The target is the DRBM domain of ribonuclease 3 from Wolbachia sp. subsp. Brugia malayi.

Target sequence: DPKTSLQEWTQKNKLPLPEYELMKQTGPAHSPEFTISICIENYGKVFACASSKKVAEQKAAELMLEKINN

Starting nanobody, numbered sequentially along the chain: EVQLVESGGGLVQPGGSLRLSCAASGRTSGIVMMAWYRQAPGKGRELVAGIFIDGSTNYADSVKGRFTISRDNAKNTLYLQMNSLRPEDTAVYYCAAIGVGGFGDDGLFGAYVDYWGQGTLVTVSS

The two are predicted to dock like this:
Amino acid sequence: DPKTSLQEWTQKNKLPLPEYELMKQTGPAHSPEFTISICIENYGKVFACASSKKVAEQKAAELMLEKINN
Amino acid sequence: EVQLVESGGGLVQPGGSLRLSCAASGRTSGIVMMAWYRQAPGKGRELVAGIFIDGSTNYADSVKGRFTISRDNAKNTLYLQMNSLRPEDTAVYYCAAIGVGGFGDDGLFGAYVDYWGQGTLVTVSS
Repeated sequence: DPKTSLQEWTQKNKLPLPEYELMKQTGPAHSPEFTISICIENYGKVFACASSKKVAEQKAAELMLEKINN
Repeated sequence: EVQLVESGGGLVQPGGSLRLSCAASGRTSGIVMMAWYRQAPGKGRELVAGIFIDGSTNYADSVKGRFTISRDNAKNTLYLQMNSLRPEDTAVYYCAAIGVGGFGDDGLFGAYVDYWGQGTLVTVSS
């Protein structure tokens, strides 16, 4: 799970826990779009958009982990 | 689907200024970042400047202090103000829209361009 992996990485590296924020929710109720940010203080910020808050958070966490591992 | 249309390119003397515009239309709600890329003859496309939905910006080192990216959310229009232009700024400039991306201490990362404009040519020459 990318969110769990990211949390573990921040703890191992003595950084604050990742901060997730809902930036906006758009679209009709039957086809919504959620825009999420992840911020890790003193490291970076990622944005992602998806049809559910959970999926958007997972996409953002995956992208942050890719940066960490590269 | 998102459509991006650039304008404002042209011929300008070294030291001059140009302002590029990119009008975005269609389903823009999923866009988290817009950016300008450029491609000089015989080279690949390179990022020039980006702006995220939270207003934060990032610039290539080669244009810092000379170029300013901005966005008019009411008009869905992205701008690039280019000052102190140099011959090496000669390129086709492309507007880009991105649905997932990030930035950190070393610049942009993970930016997969979802939509490109057709480009506008900027030539800086005497």

Every structure and binding effect described here is computed rather than measured.

## Round 1: Asp54Ala/Gly101His

Would Asp54Ala/Gly101His be expected to raise or lower binding relative to the starting design? Lower it sharply, most likely. In the binder's CDR2, Asp54 forms a salt bridge with target Lys45 and rests against target Phe47. In CDR3, Gly101 hydrogen bonds to that same Phe47, backbone to backbone. The variant cannot be placed reliably. Alanine removes the charge and histidine may crowd the paired backbones, so either could be responsible.

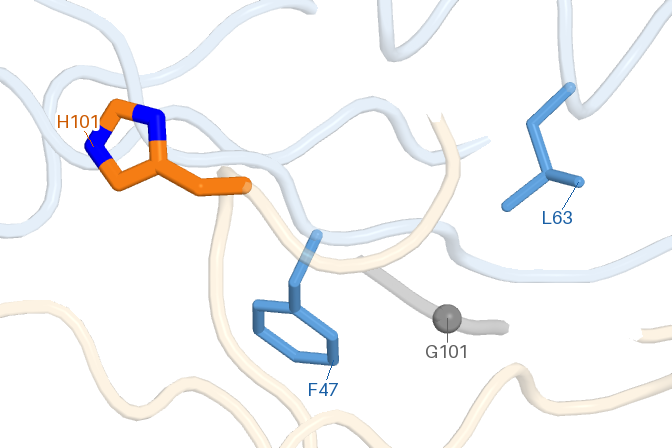
Gly101His laid onto the starting pose near target Phe47 and Leu63, with the old side chain gray, the new one orange and target residues blue. These views use one predicted model apiece and draw its polar contacts as dashes; the text follows the consensus of the predictions, so the two can differ.

## Round 2: Gly30Lys

Does Gly30Lys reduce the binder's affinity? Yes, predicted affinity decreases. Gly30, in CDR1, only grazes target Glu33 and Cys49. You might expect lysine to pair with the glutamate, but no dependable pose emerges to support that. Perhaps its long, positive side chain competes with binder Arg27, which already forms a salt bridge there.

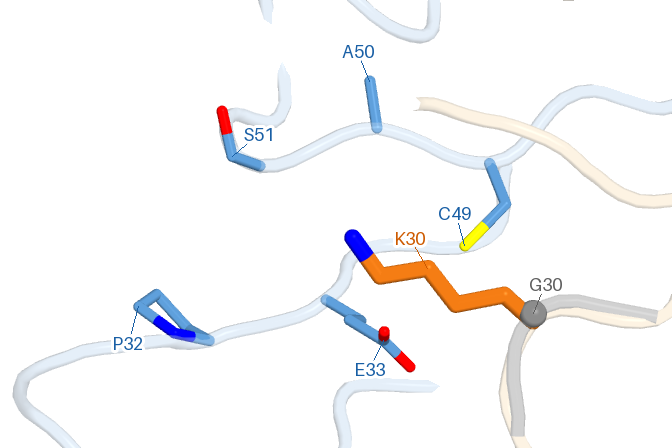
Gly30Lys laid onto the starting pose, near target Pro32, Glu33 and Cys49.

## Round 3: Val100Tyr/Gly104Tyr

Is the Val100Tyr/Gly104Tyr variant a weaker or stronger partner? Weaker, by prediction. In CDR3, Val100 sits against target Ala48, while Gly104 skims target Tyr43 and Gly44. Where the tyrosines would lie is uncertain. Large rings may be hard to fit so close to the target's strand, though we cannot separate their effects.

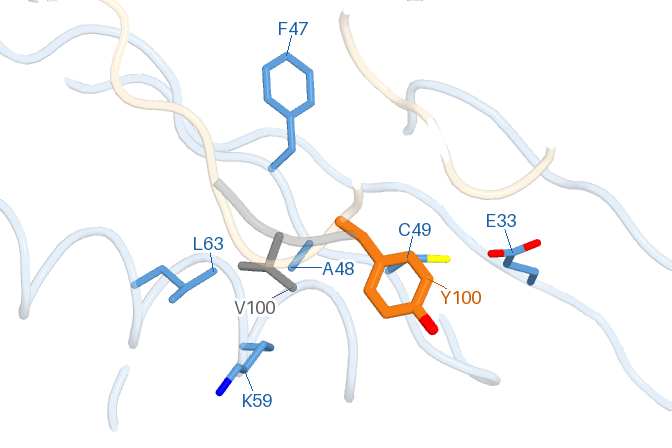
Val100Tyr, with target Phe47, Ala48, Lys59 and Leu63.

## Round 4: Phe103Tyr

Weaker or stronger: the binder with Phe103Tyr? Weaker, as computed. Phe103, in CDR3, lies against target Lys45 and shares a backbone hydrogen bond with it. Tyrosine keeps the ring and adds only a hydroxyl, yet this variant has no well-defined placement. The contacts do not explain the loss.

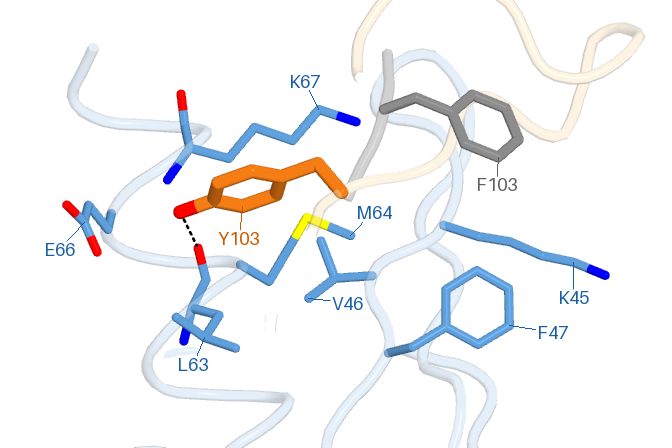
Phe103Tyr, with target residues including Lys45, Val46 and Phe47.

## Round 5: Ile53Val/Tyr112Asp

Would you estimate that Ile53Val/Tyr112Asp improves, impairs or maintains binding? It is predicted to impair it. Ile53, in CDR2, covers target Met23, Thr35 and Phe47, whereas Tyr112, in CDR3, has no consistent target contact. The new interface is unresolved. Valine may fill the largely nonpolar patch less well, or aspartate may disturb the shape of CDR3.

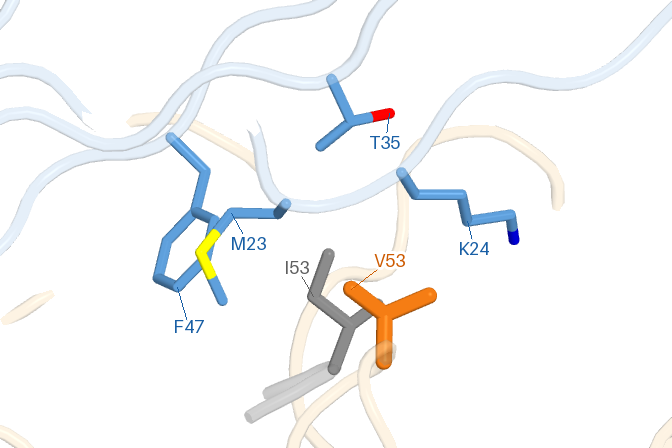
Ile53Val beside target Met23, Lys24, Thr35 and Phe47.

## Round 6: Val32Ile

Does the Val32Ile variant lose affinity? Yes, the prediction is a loss. Val32, in CDR1, presses against target Phe47, as do binder Phe52, Ile53 and Asp54. With so many neighbours around one ring, even one extra carbon may be too much, although there is no trustworthy pose in which to check.

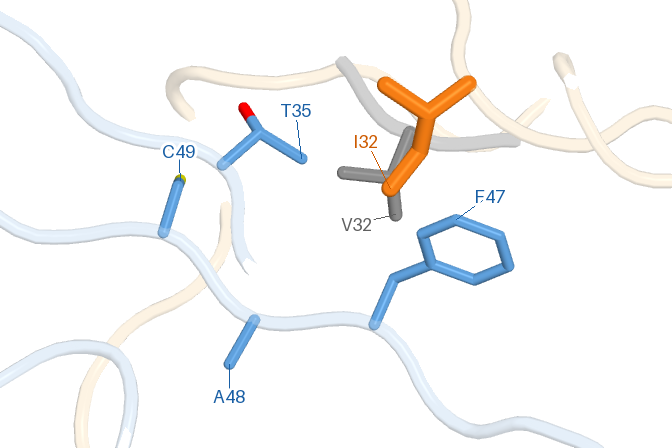
Val32Ile beside target Thr35, Phe47, Ala48 and Cys49.

## Round 7: Gly99Leu

Should we expect Gly99Leu to raise or lower binding? Raise it, the computation suggests. Gly99, in CDR3, makes only glancing contact with target Phe47, Ala48 and Cys49, and so does leucine, so the contacts at this position leave the gain unexplained. Leucine allows fewer backbone shapes than glycine and may steady the loop. This variant replaces the starting design as the current lead.

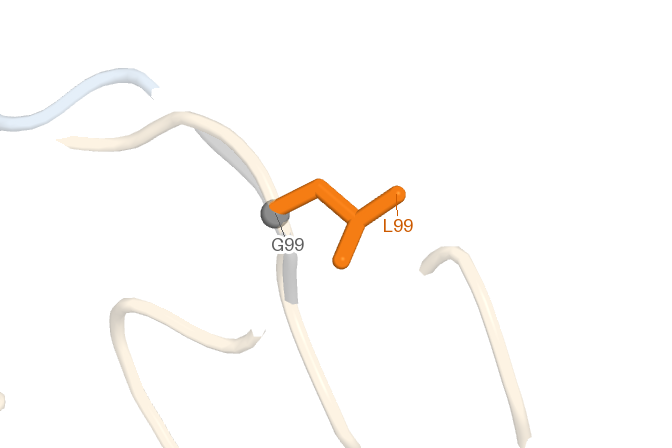
Gly99Leu, with no target residue near enough to be drawn.

## Round 8: Val32Ile/Leu99Val

Does Val32Ile/Leu99Val reduce affinity relative to the current lead? Yes, modelled affinity falls steeply. Binder Val32 now meets both Phe47 and Ala48 of the target, and Leu99 brushes the same strand. The variant finds no convincing fit. Val32Ile was already unfavorable alone, and valine's branching next to the backbone may strain CDR3, but its share of the loss is unknown.

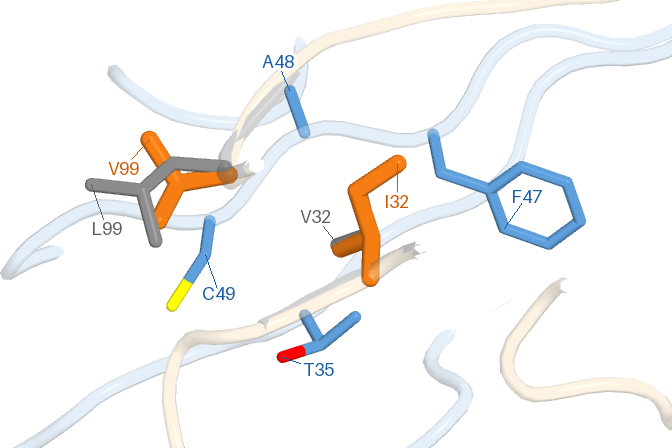
Val32Ile/Leu99Val, with target Thr35, Phe47, Ala48 and Cys49.

## Round 9: Ile53Glu

Does Ile53Glu make a weaker or stronger partner for the target? Weaker, it appears from the prediction. Binder Ile53 offers a hydrocarbon surface to target Met23, Thr35 and Phe47. Glutamate's contacts are uncertain, but burying a charge there would probably cost favorable interactions with water and return little.

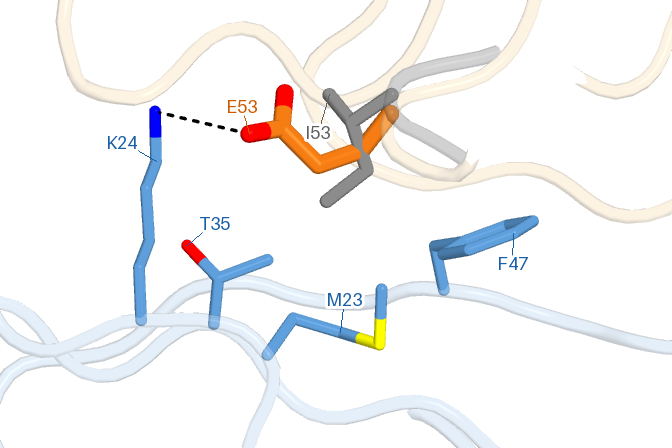
Ile53Glu beside target Met23, Lys24, Thr35 and Phe47.

## Round 10: Gly101Met/Asp106Trp

Weaker or stronger: the binder with Gly101Met/Asp106Trp? Much weaker, as modelled. Binder Gly101 pairs with the backbone of target Phe47, and Asp106, further along CDR3, forms a salt bridge with Lys67 on the target's helix. No reliable pose remains. Tryptophan cannot keep that bridge, and methionine adds bulk where the backbones meet, so both are plausible causes.

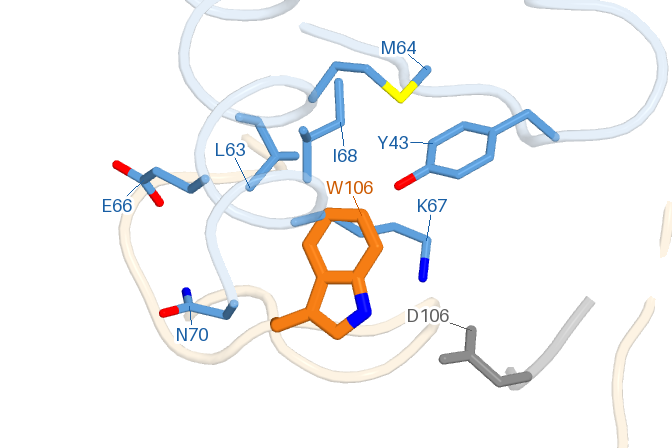
Asp106Trp laid onto the current lead's pose, near target Tyr43, Leu63, Met64 and Lys67.

## Round 11: Phe103Asp

What is your estimate for Phe103Asp: binding improved, impaired or maintained? Greatly impaired, by prediction. In the current lead, Phe103 leans on target Lys45 and Phe47 and bonds to the lysine's backbone. Aspartate could in principle attract the lysine, but the variant cannot be positioned with confidence. Losing the broad ring probably costs more than the charge can repay.

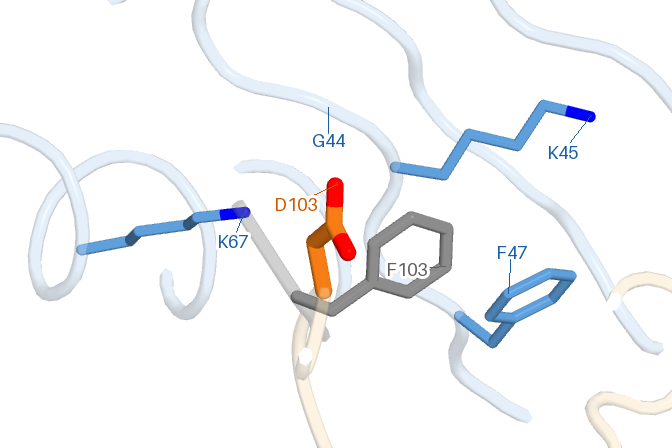
Phe103Asp, with target Gly44, Lys45, Phe47 and Lys67.

## Round 12: Gly102Ser

Does the Gly102Ser variant lose affinity? Yes, the computed loss is large. Binder Gly102 lightly touches target Lys45, Val46 and Leu63, and both its CDR3 neighbours hydrogen bond to the target's backbone. Serine's placement is unclear. The site may lack room for any side chain, or require backbone angles that only glycine adopts easily.

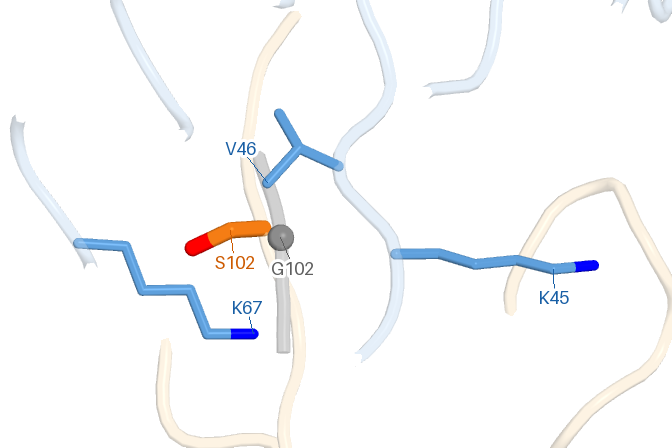
Gly102Ser, with target Lys45, Val46 and Lys67.

## Round 13: Asp54Gln/Phe109Trp

Relative to the current lead, would Asp54Gln/Phe109Trp raise or lower binding? It is expected to lower it greatly. Binder Asp54 pairs with target Lys45, while Phe109, in CDR3, nestles against target Val46 and the helix residues Leu63, Met64 and Lys67. The new contacts cannot be established. Glutamine gives up the charge and tryptophan may overfill the space by the helix, but neither is tested alone.

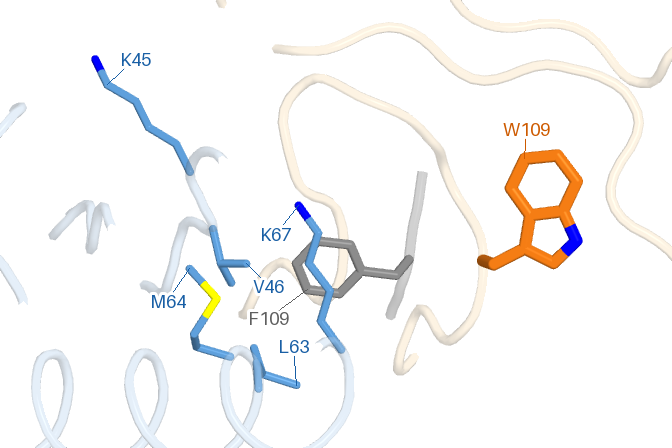
Phe109Trp, with target Val46, Leu63, Met64 and Lys67.

## Round 14: Ser29Gly/Gly102Asn

Does Ser29Gly/Gly102Asn reduce affinity? Yes, predicted affinity drops sharply. Ser29, in CDR1, has a backbone hydrogen bond to target Lys24 and another hydrogen bond to target Glu33. Glycine removes its hydroxyl, while asparagine adds bulk at binder position 102, near target Val46. No clear pose results. Round 12 suggests that replacing Gly102 could be enough, though both edits may contribute.

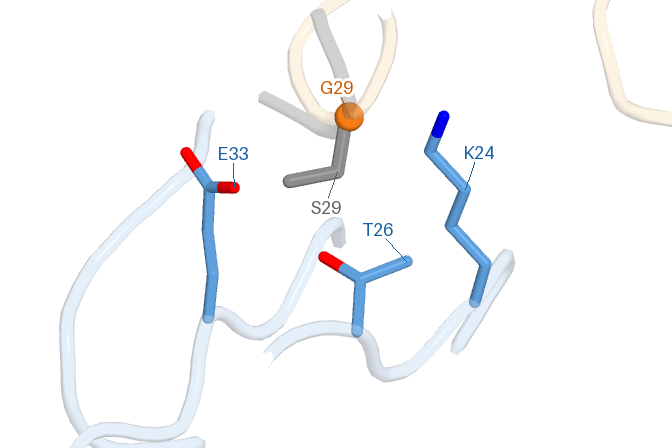
Ser29Gly, with target Lys24, Thr26 and Glu33.

## Round 15: Phe103Tyr

Made in the current lead, does Phe103Tyr give a weaker or stronger partner? Stronger, according to the prediction. Tyr103 keeps the backbone bond to target Lys45 and the packing against Lys45 and Phe47. Elsewhere, binder Ser29 gains a hydrogen bond to target Thr26.

Why does the answer differ from round 4? The only difference in sequence is binder Leu99, which may hold CDR3 in a shape that accommodates the hydroxyl. The current lead now carries Gly99Leu/Phe103Tyr.

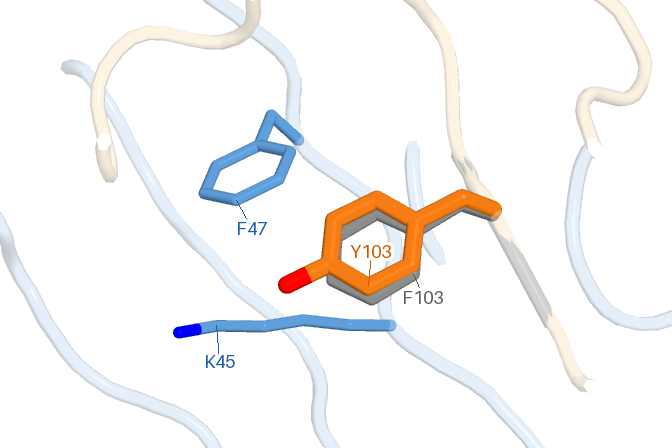
Phe103Tyr beside target Lys45 and Phe47.

## Round 16: Gly102Phe

Weaker or stronger: the binder with Gly102Phe? Far weaker, by computation. Binder Gly102 skirts target Lys45, Val46 and Leu63, and the last two might seem inviting to a hydrophobic ring. Yet the variant has no credible fit. Since small, polar serine also fares badly, the likely problem is having a side chain here at all.

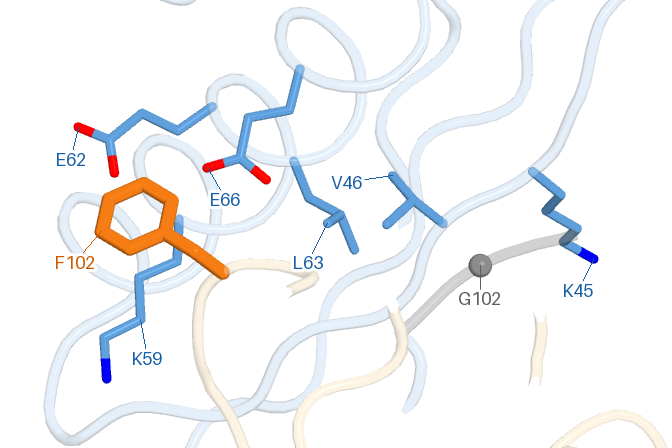
Gly102Phe laid onto the current lead's pose, near target Lys45, Val46, Leu63 and Glu66.

## Round 17: Asp54Asn/Val100Leu

Is Asp54Asn/Val100Leu likely to improve, impair or maintain binding? Impair it severely, the prediction says. Binder Asp54 contacts target Lys45 and Phe47, and binder Val100 touches target Ala48 and Leu63. The variant's arrangement is uncertain. Asparagine keeps aspartate's shape without its charge, and leucine may reach too far between strand and helix. Either could account for the drop.

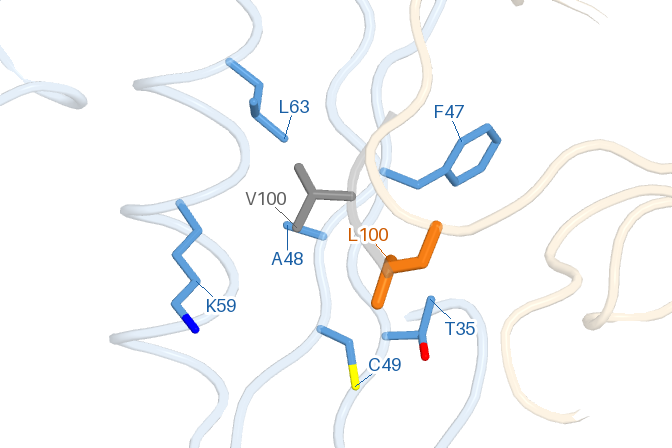
Val100Leu, with target Phe47, Ala48, Lys59 and Leu63.

## Round 18: Gly30Glu

Does the Gly30Glu variant lose affinity? No, predicted affinity is roughly preserved. Where glycine hardly reaches the target, glutamate rests on target Cys49, and binder Arg27 gains packing against target Glu33. However, the new negative charge also lies close to Glu33, so repulsion may cancel the benefit. The edit is not carried forward.

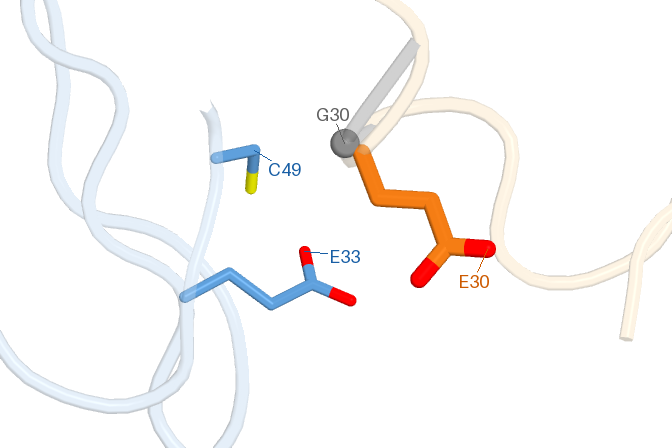
Gly30Glu beside target Glu33 and Cys49.

## Round 19: Gly30Ser/Met33Leu

Would Gly30Ser/Met33Leu be expected to raise or lower binding? Raise it greatly, most likely. In CDR1, Ser30 settles against target Cys49, which glycine only grazes. Binder Arg27 gains packing against target Glu33 and a hydrogen bond to the backbone of target Ser31. Binder residue 33 has no lasting target contact as either methionine or leucine.

Serine may supply glutamate's contact without its repulsion, while leucine may help from within the nanobody. We cannot credit either alone, and both join the current lead.

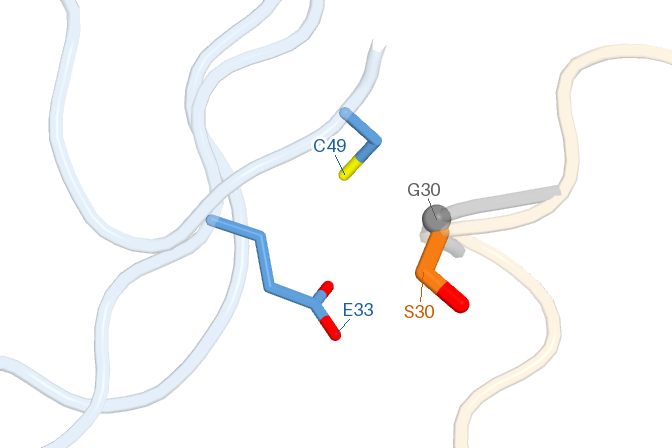
Gly30Ser beside target Glu33 and Cys49.

## What does this target want?

The best design overall carries Gly30Ser/Met33Leu/Gly99Leu/Phe103Tyr and is predicted to bind far better than the start.

Its sequence: EVQLVESGGGLVQPGGSLRLSCAASGRTSSIVLMAWYRQAPGKGRELVAGIFIDGSTNYADSVKGRFTISRDNAKNTLYLQMNSLRPEDTAVYYCAAILVGGYGDDGLFGAYVDYWGQGTLVTVSS

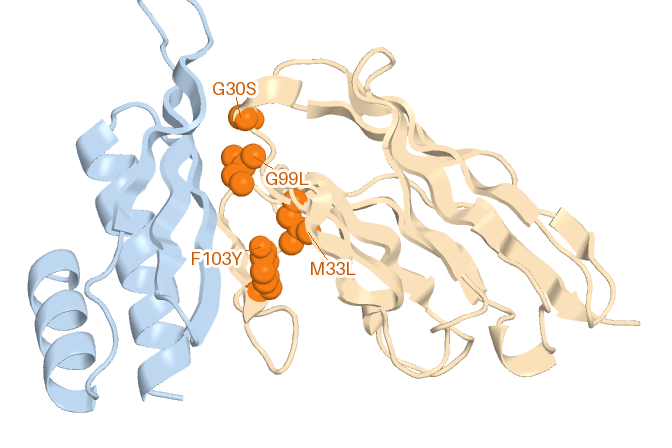
The whole final complex, with the target pale blue, the binder pale orange and side chains that differ from the start as orange spheres.

The predictions favor a CDR3 that runs along the target's strand, with binder Leu99, Gly101 and Tyr103 making backbone hydrogen bonds to target Cys49, Phe47 and Lys45, respectively. They favor glycine at binder position 102 and an aromatic ring at 103, where tyrosine beats phenylalanine once Leu99 is present.

Around that strand, they favor closely fitted hydrophobic side chains. Binder Val32, Phe52 and Ile53 gather on target Phe47, while binder Val100 and Phe109 span the strand and the helix around target Leu63. Three salt bridges flank this core: binder Arg27, Asp54 and Asp106 pair with target Glu33, Lys45 and Lys67, though no single edit isolates their value. In CDR1, small polar residues complete the preferred interface, with Ser29 bonding to target Lys24, Thr26 and Glu33, and Ser30, introduced together with Leu33, touching target Cys49.

What should you avoid in the binder? The predictions argue most directly against a side chain at 102, a negative charge at 53 or 103, isoleucine at 32 and lysine at 30. More tentatively, because the evidence comes from paired edits, they disfavor extra bulk at 100, 101, 104 or 109 and the loss of the aspartates at 54 and 106.